Mutating a minibinder against a bacterial Suppressor of fused-like domain-containing protein

The target is a bacterial Suppressor of fused-like domain-containing protein.

Target sequence: MMEHDINNKRQIISHYISVWGREYRCLTWDDGPFQELGEDFSILEFPPQKSRTMWTYATCGMSNATNKNPVELHLFSADRDEFMVELLTVVAHFHKFGEKLDLWHTVNFGRPWKLNSFCSYGLISLPYLDGPNLELLKIDDKKTIYFYWLIPVTKDEVAFKKEFGVENLEELFENERFDYINPYRKSVV

Starting binder sequence: MRLEASESSGGDGWFVFTLYDDDDEFEDPIFARESDPAEDILAEVLDEDLSREEAEEIIEEARSL

Structure prediction before any mutation:
Amino acid sequence: MMEHDINNKRQIISHYISVWGREYRCLTWDDGPFQELGEDFSILEFPPQKSRTMWTYATCGMSNATNKNPVELHLFSADRDEFMVELLTVVAHFHKFGEKLDLWHTVNFGRPWKLNSFCSYGLISLPYLDGPNLELLKIDDKKTIYFYWLIPVTKDEVAFKKEFGVENLEELFENERFDYINPYRKSVV
Amino acid sequence: MRLEASESSGGDGWFVFTLYDDDDEFEDPIFARESDPAEDILAEVLDEDLSREEAEEIIEEARSL
Repeated sequence: MMEHDINNKRQIISHYISVWGREYRCLTWDDGPFQELGEDFSILEFPPQKSRTMWTYATCGMSNATNKNPVELHLFSADRDEFMVELLTVVAHFHKFGEKLDLWHTVNFGRPWKLNSFCSYGLISLPYLDGPNLELLKIDDKKTIYFYWLIPVTKDEVAFKKEFGVENLEELFENERFDYINPYRKSVV
Repeated sequence: MRLEASESSGGDGWFVFTLYDDDDEFEDPIFARESDPAEDILAEVLDEDLSREEAEEIIEEARSL
């Protein structure tokens, strides 16, 4: 058992609060992947605020899976949606017990992230919306946690990224002003 | 390319199908629920240039986990 796991959880929550506010819910399940992720793992749910129109879901404890590349993931939803908790949890579980995920990796959700969406993949991306205030948290001299945005993307966008590189996909997202919370958004490619 | 299956335990279980290229570098893991129809899983896997027989065998092994 790592002696710093409790301190990391408190620091991560404080970090999120500094960016997304003090109102949040800590979400857990009695079964499923949560049981294997340990009691220090949770998903936080932040409601919309005056300046933010979306629900935010974030992992707390995914960074405990490895000291080599400690990451936490978040995603946004136009509506309160418990499936976002499940998506983040299964991705965190793969990260812990499967291959280690990092910036610019993609995952296939096996289904649209929301009903009738074209987006059935997730792209691990920089937190462009929240910027440097969220991007990293230095725990100590040995550990820095990086906070990445899990962006729902289309299969065609994943294929484009693999063929032409992520910088070219990022340019399309910026030029098209892609609507990251609209589940019915069209592919930019 | 080869496909490996692993279990995410608990509840209505999830399976993860991890694709590896010829250099053993992993590609997009494919998440599936235990309750998903095998045909839906197969459709995702066959897009990755696997033989149908190989894919069916791996999916069957995953369901027996």

All structures here, and the direction of every change in binding, are computed predictions that no measurement has confirmed.

The first mutant is V16→Q + Y20→K + P29→S. In the starting binder, V16 rests against target F94, Y20 hydrogen-bonds to target E99, and P29 touches target F94 and V107 while pairing with the backbone of N108. Predicted affinity is much lower, and no reliable binding mode emerges. Polar side chains probably suit the greasy surface around F94 poorly, though losing the tyrosine could matter too.

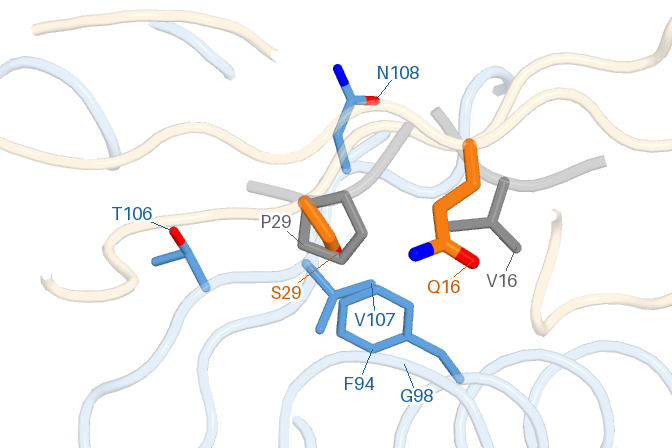
Binder P29→S and V16→Q near target F94, V107 and N108, with old side chains in gray, new ones in orange and target residues in blue. Here and below, any dashes link polar atoms that lie close in one sampled model; the description keeps to bonds found in a majority of the models.

Again from the starting design, R33→I replaces an arginine on the binder's third strand that forms a salt bridge with target E86 and lies against the like-charged target R111. This mutation alone gives far lower predicted affinity. The binder's placement becomes uncertain, plausibly because a short, nonpolar isoleucine offers E86 no polar partner.

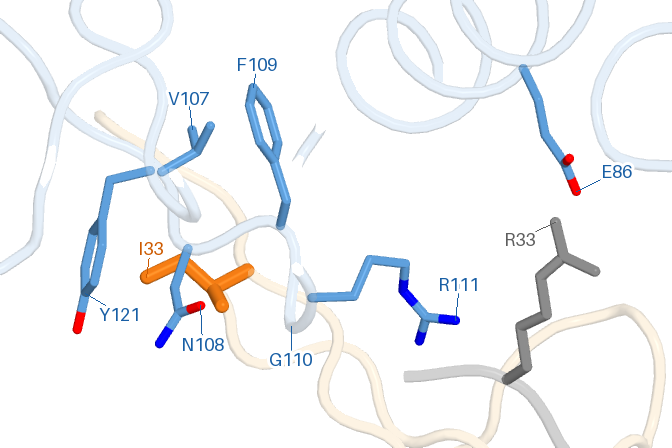
Binder R33→I, overlaid on the earlier pose, beside target E86 and R111.

E7→Y + F31→T changes a binder loop residue that grazes target H93 and a strand residue nestled among target V90, V91, F94, V107 and F109. Predicted affinity is far lower, with no dependable complex to inspect. Threonine is likely too small and polar for that hydrophobic pocket, but its effect cannot be separated from that of Y7.

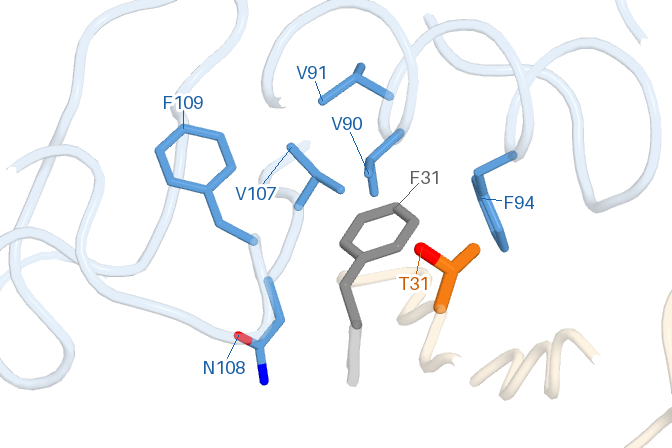
Binder F31→T among target V90, V91, F94, V107 and F109.

E44→H alters a glutamate on the binder's helix that hydrogen-bonds to target N108. Predicted affinity is higher, and this becomes the best design so far. H44 lies against target G110 and R111, binder E48 takes up a hydrogen bond to N108, and binder P29 gains contact with target L101. The benefit may come from adding a ring against the target loop while N108 still has a partner.

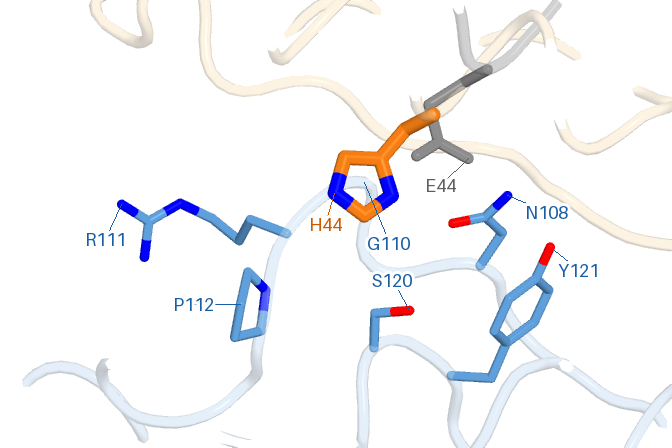
Binder E44→H near target N108, G110 and R111.

With H44 carried forward, the next mutant is D12→F + F31→E + D47→N. Binder D12 touches target P33 near the acidic E36, F31 fills the hydrophobic pocket, and D47 forms a salt bridge with target K155. The result is much lower predicted affinity and no trustworthy pose. Burying a carboxylate in the pocket is the likeliest cost, and giving up the salt bridge may add to it.

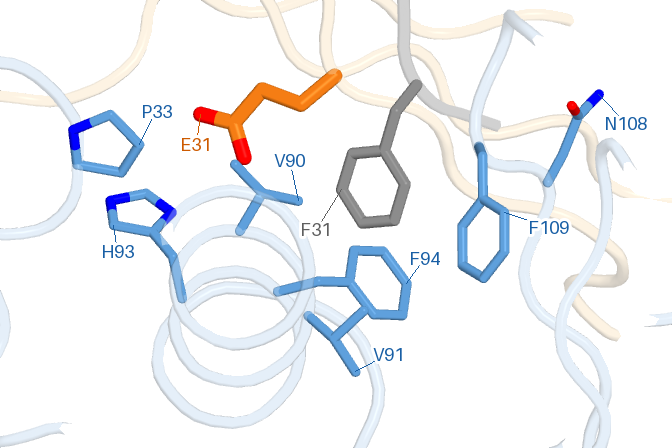
Binder F31→E with target V90, V91, F94 and F109.

In L19→A + F26→E, the binder's leucine only brushes target K162, whereas its phenylalanine sits against target F94, E99, L101 and H105. Predicted affinity comes out far lower, and the complex is poorly defined. A glutamate at 26 would remove the aromatic packing and put a negative charge beside E99, although the alanine might also weaken the binder's own fold.

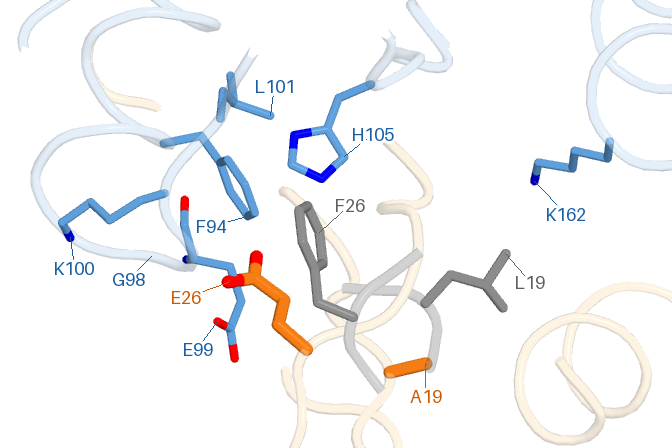
Binder F26→E and L19→A, overlaid on the earlier pose, with target F94, E99, L101, H105 and K162.

F26→I + F31→Y changes both of those binder phenylalanines, each of which touches target F94. Predicted affinity is much lower than for the best design so far, and the new contacts cannot be read with confidence. Isoleucine may not cover the surface that the ring did, and the tyrosine hydroxyl may lack room or a partner in the pocket.

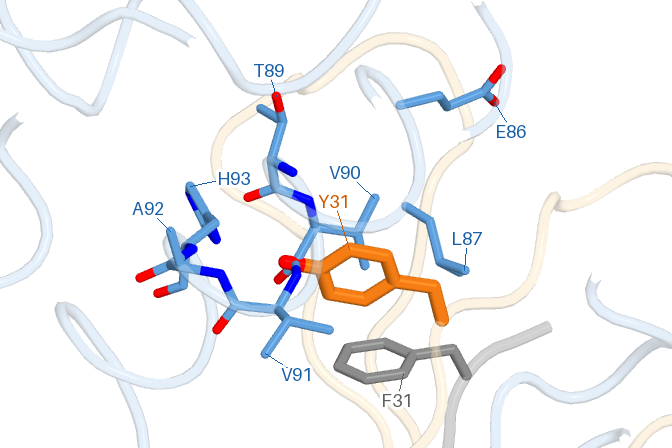
Binder F31→Y, overlaid on the earlier pose, near target L87, V90 and V91.

Next comes V16→I + E27→D + D36→A. Binder V16 touches target F94, while E27 and D36 form salt bridges with target K162 and R111, respectively. This combination has far lower predicted affinity and no settled binding mode. Alanine cannot keep the bridge to R111, and the other mutations may disturb the fit, but the responsible change is not isolated.

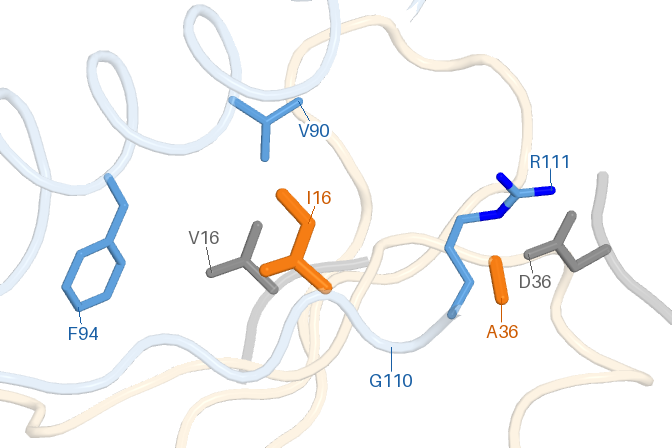
Binder V16→I and D36→A, overlaid on the earlier pose, with target F94 and R111.

D12→T replaces the binder loop aspartate that touches target P33 and sits near E36. Predicted affinity is about the same, so the mutation is not kept. T12 leans on target F34 and H93, while binder T18 loses contact with target F94. Any relief of charge repulsion may be offset by that loss.

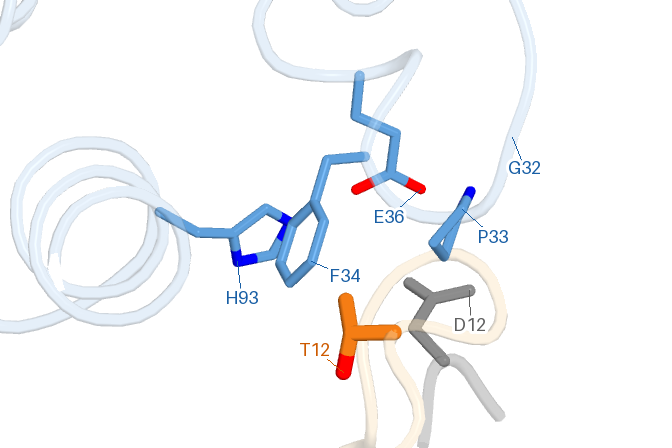
Binder D12→T near target P33, F34, E36 and H93.

F26→R + F31→Q swaps out the binder ring beside target L101 and H105 along with the one in the pocket by target V90 and V107. Predicted affinity is much lower, and the binder finds no convincing position. As with the earlier polar replacements here, lost hydrophobic packing is the probable cause.

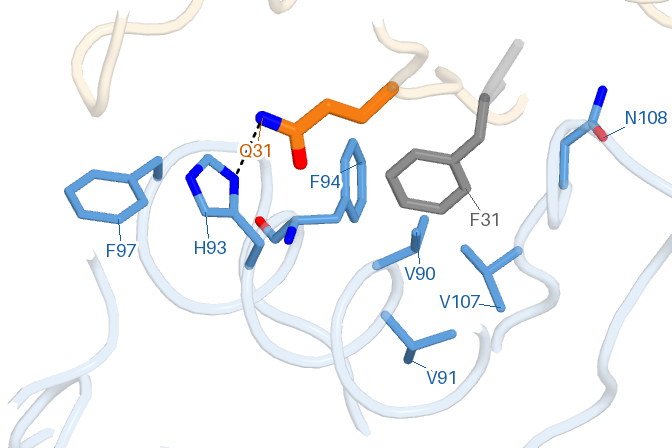
Binder F31→Q among target V90, V91, F94 and V107.

In L19→M + I30→K + R33→E, binder L19 has only a glancing contact with target K162, I30 lies against target N108, and R33 pairs with target E86. The prediction is for far lower affinity, without a reliable structure. Reversing the charge at 33 would turn attraction to E86 into repulsion, though the other mutations may contribute.

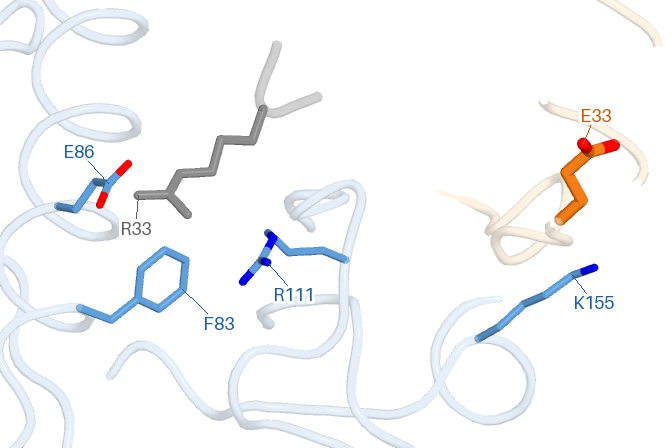
Binder R33→E, overlaid on the earlier pose, with target F83, E86 and R111.

D28→T + P29→V + F31→L changes the binder strand that runs alongside a target strand. D28 hydrogen-bonds to target T106 and forms a salt bridge with K162, P29 touches target F94, L101 and V107, and F31 occupies the pocket. Predicted affinity is higher, and all three mutations join H44 in the best design so far.

T28 hydrogen-bonds to both the side chain and backbone of target T106. V29 still touches target F94 and V107, L31 touches target V90, V91 and V107, and the backbone bonds to target N108 and G110 persist. Binder E48 now reaches target Y121 and K162, and H44 gains a backbone hydrogen bond to N108, while binder W14 and R33 stop packing against target R111. Threonine and valine favor strands and leucine keeps the pocket nonpolar, which could explain the gain, but the credit belongs to the set.

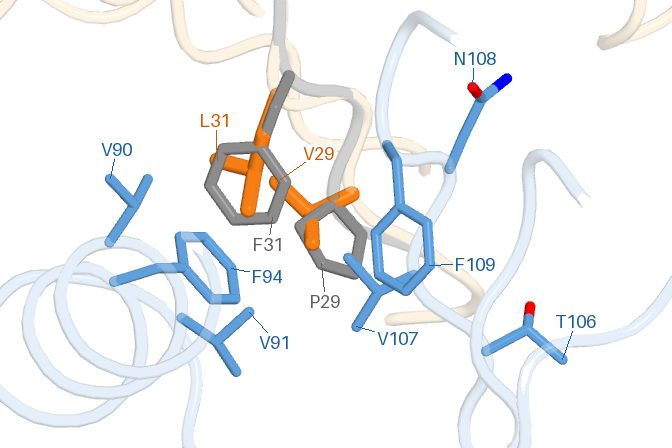
Binder F31→L and P29→V with target V90, V91, F94, V107 and N108.

On that background, A32→L + R33→Y changes a binder alanine with no stable target contact and the arginine paired with target E86. Predicted affinity is essentially unchanged, and neither mutation is carried forward. Y33 hydrogen-bonds to E86 and lies against target R111, while L32 just skims target G110. Binder G10 and T18 gain contacts with target E36 and F94, but L31 and H44 lose theirs with target V91 and R111, so the changes may cancel.

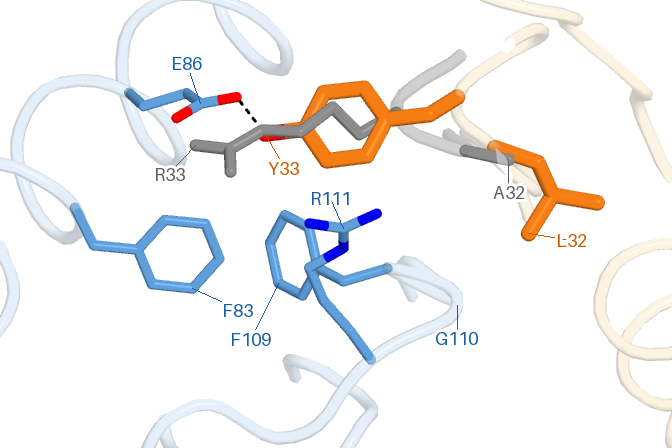
Binder R33→Y and A32→L near target E86, G110 and R111.

R33→Y alone also gives up the salt bridge to target E86 and removes the positive charge beside target R111. Predicted affinity stays about level, so R33 remains. The tyrosine touches target F83, E86 and R111 and hydrogen-bonds to E86. Set beside R33→I, this suggests that the position needs a long side chain that can donate a hydrogen bond, with the charge itself being optional.

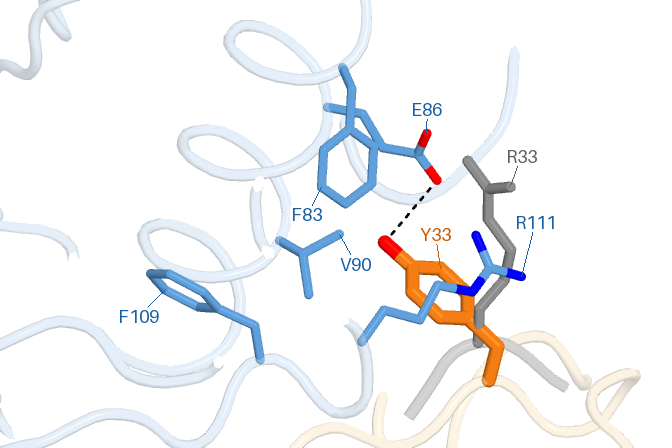
Binder R33→Y with target F83, E86 and R111.

G11→R + D12→T changes a binder loop in which G11 grazes target P33 and D12 by now has no persistent target contact. The pair gives higher predicted affinity and is kept in the best design so far. R11 forms a salt bridge with target E36 and T12 rests on target F34 and H93, although binder L31 loses touch with target V91. Since D12→T was neutral earlier, the new charge pair is the likely source of the gain, but R11 is not tested alone.

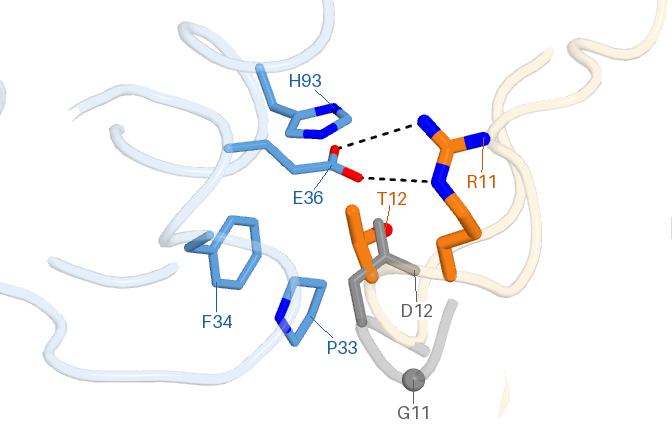
Binder G11→R and D12→T near target P33, F34, E36 and H93.

In E27→D + R33→Y, both old binder residues form salt bridges, E27 with target K162 and R33 with target E86, and R33 now also touches target F83. Predicted affinity is lower. D27 keeps its bridge and adds a backbone bond to target T106, but no longer packs against K162, while Y33 hydrogen-bonds to E86. Binder T28 loses its bond to the T106 backbone, and H44 loses contacts with target N108 and R111, despite new contacts from binder S6, S8 and R11. The shorter aspartate may shift the strand, though tyrosine could also be less well tolerated in this background.

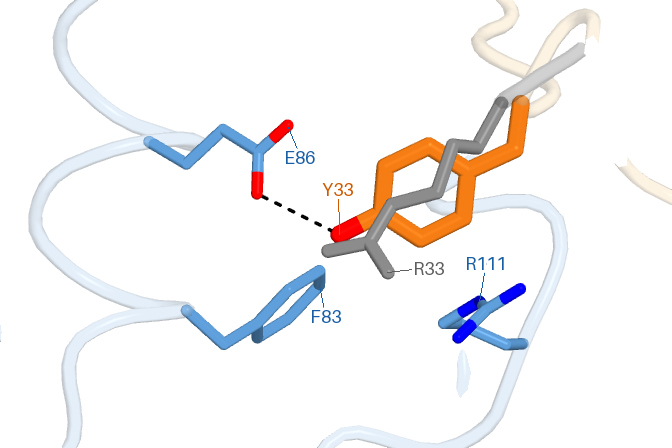
Binder R33→Y beside target F83, E86 and R111.

S6→T + G10→A + R33→Y combines mutations at two binder loop residues that make no lasting target contact with replacement of the arginine paired with target E86. Predicted affinity is far lower. T6 and A10 still make no stable contact, and Y33 again hydrogen-bonds to E86. Binder E27 and V29 gain backbone bonds to target T106 as T28 loses its bond to that backbone. These contacts do not explain so large a drop; altered loop flexibility is one possibility.

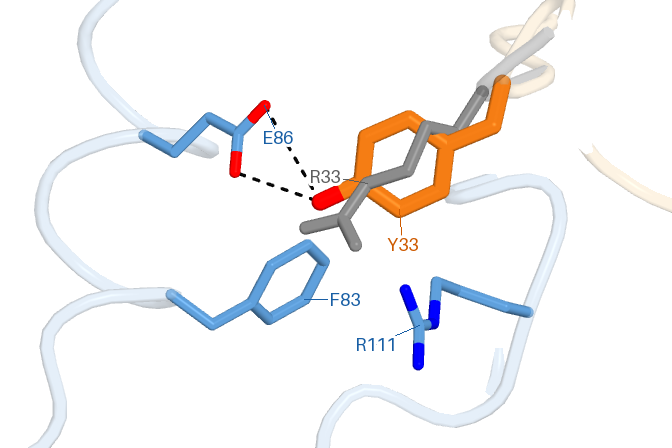
Target F83, E86 and R111 around binder R33→Y.

The best design overall carries G11→R + D12→T + D28→T + P29→V + F31→L + E44→H. Its predicted affinity is much higher than that of the starting design, and its interface is modelled with confidence.

Final binder sequence: MRLEASESSGRTGWFVFTLYDDDDEFETVILARESDPAEDILAHVLDEDLSREEAEEIIEEARSL

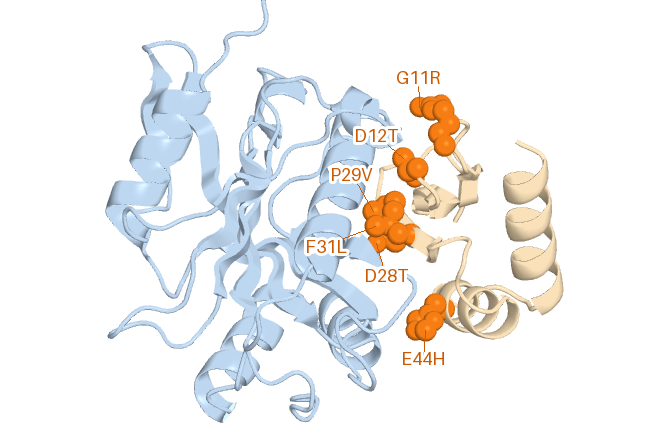
The final complex, with the target in pale blue, the binder in pale orange and the side chains that differ from the start as orange spheres.

Against this target, the predictions favor a binder strand that pairs with the backbone at target N108 and G110 and turns nonpolar side chains toward target V90, F94 and V107. Threonine, valine and leucine at binder positions 28, 29 and 31 do this well together, with W14, V16 and F26 covering the neighboring surface. Around that core, they favor a long hydrogen-bond donor such as arginine at 33 for target E86, histidine at 44 against target G110 and R111, and arginine with threonine at 11 and 12 near target E36 and F34. The best design also keeps acidic residues at 27, 36, 47 and 48 facing target K162, R111 and K155, although their separate contributions are untested.

The predictions argue against isoleucine at binder position 33. From combined mutants only, they also disfavor polar or charged residues at 26 and 31, glutamate at 33 and aspartate at 27, and they suggest caution with S6 and G10 even though neither steadily touches the target.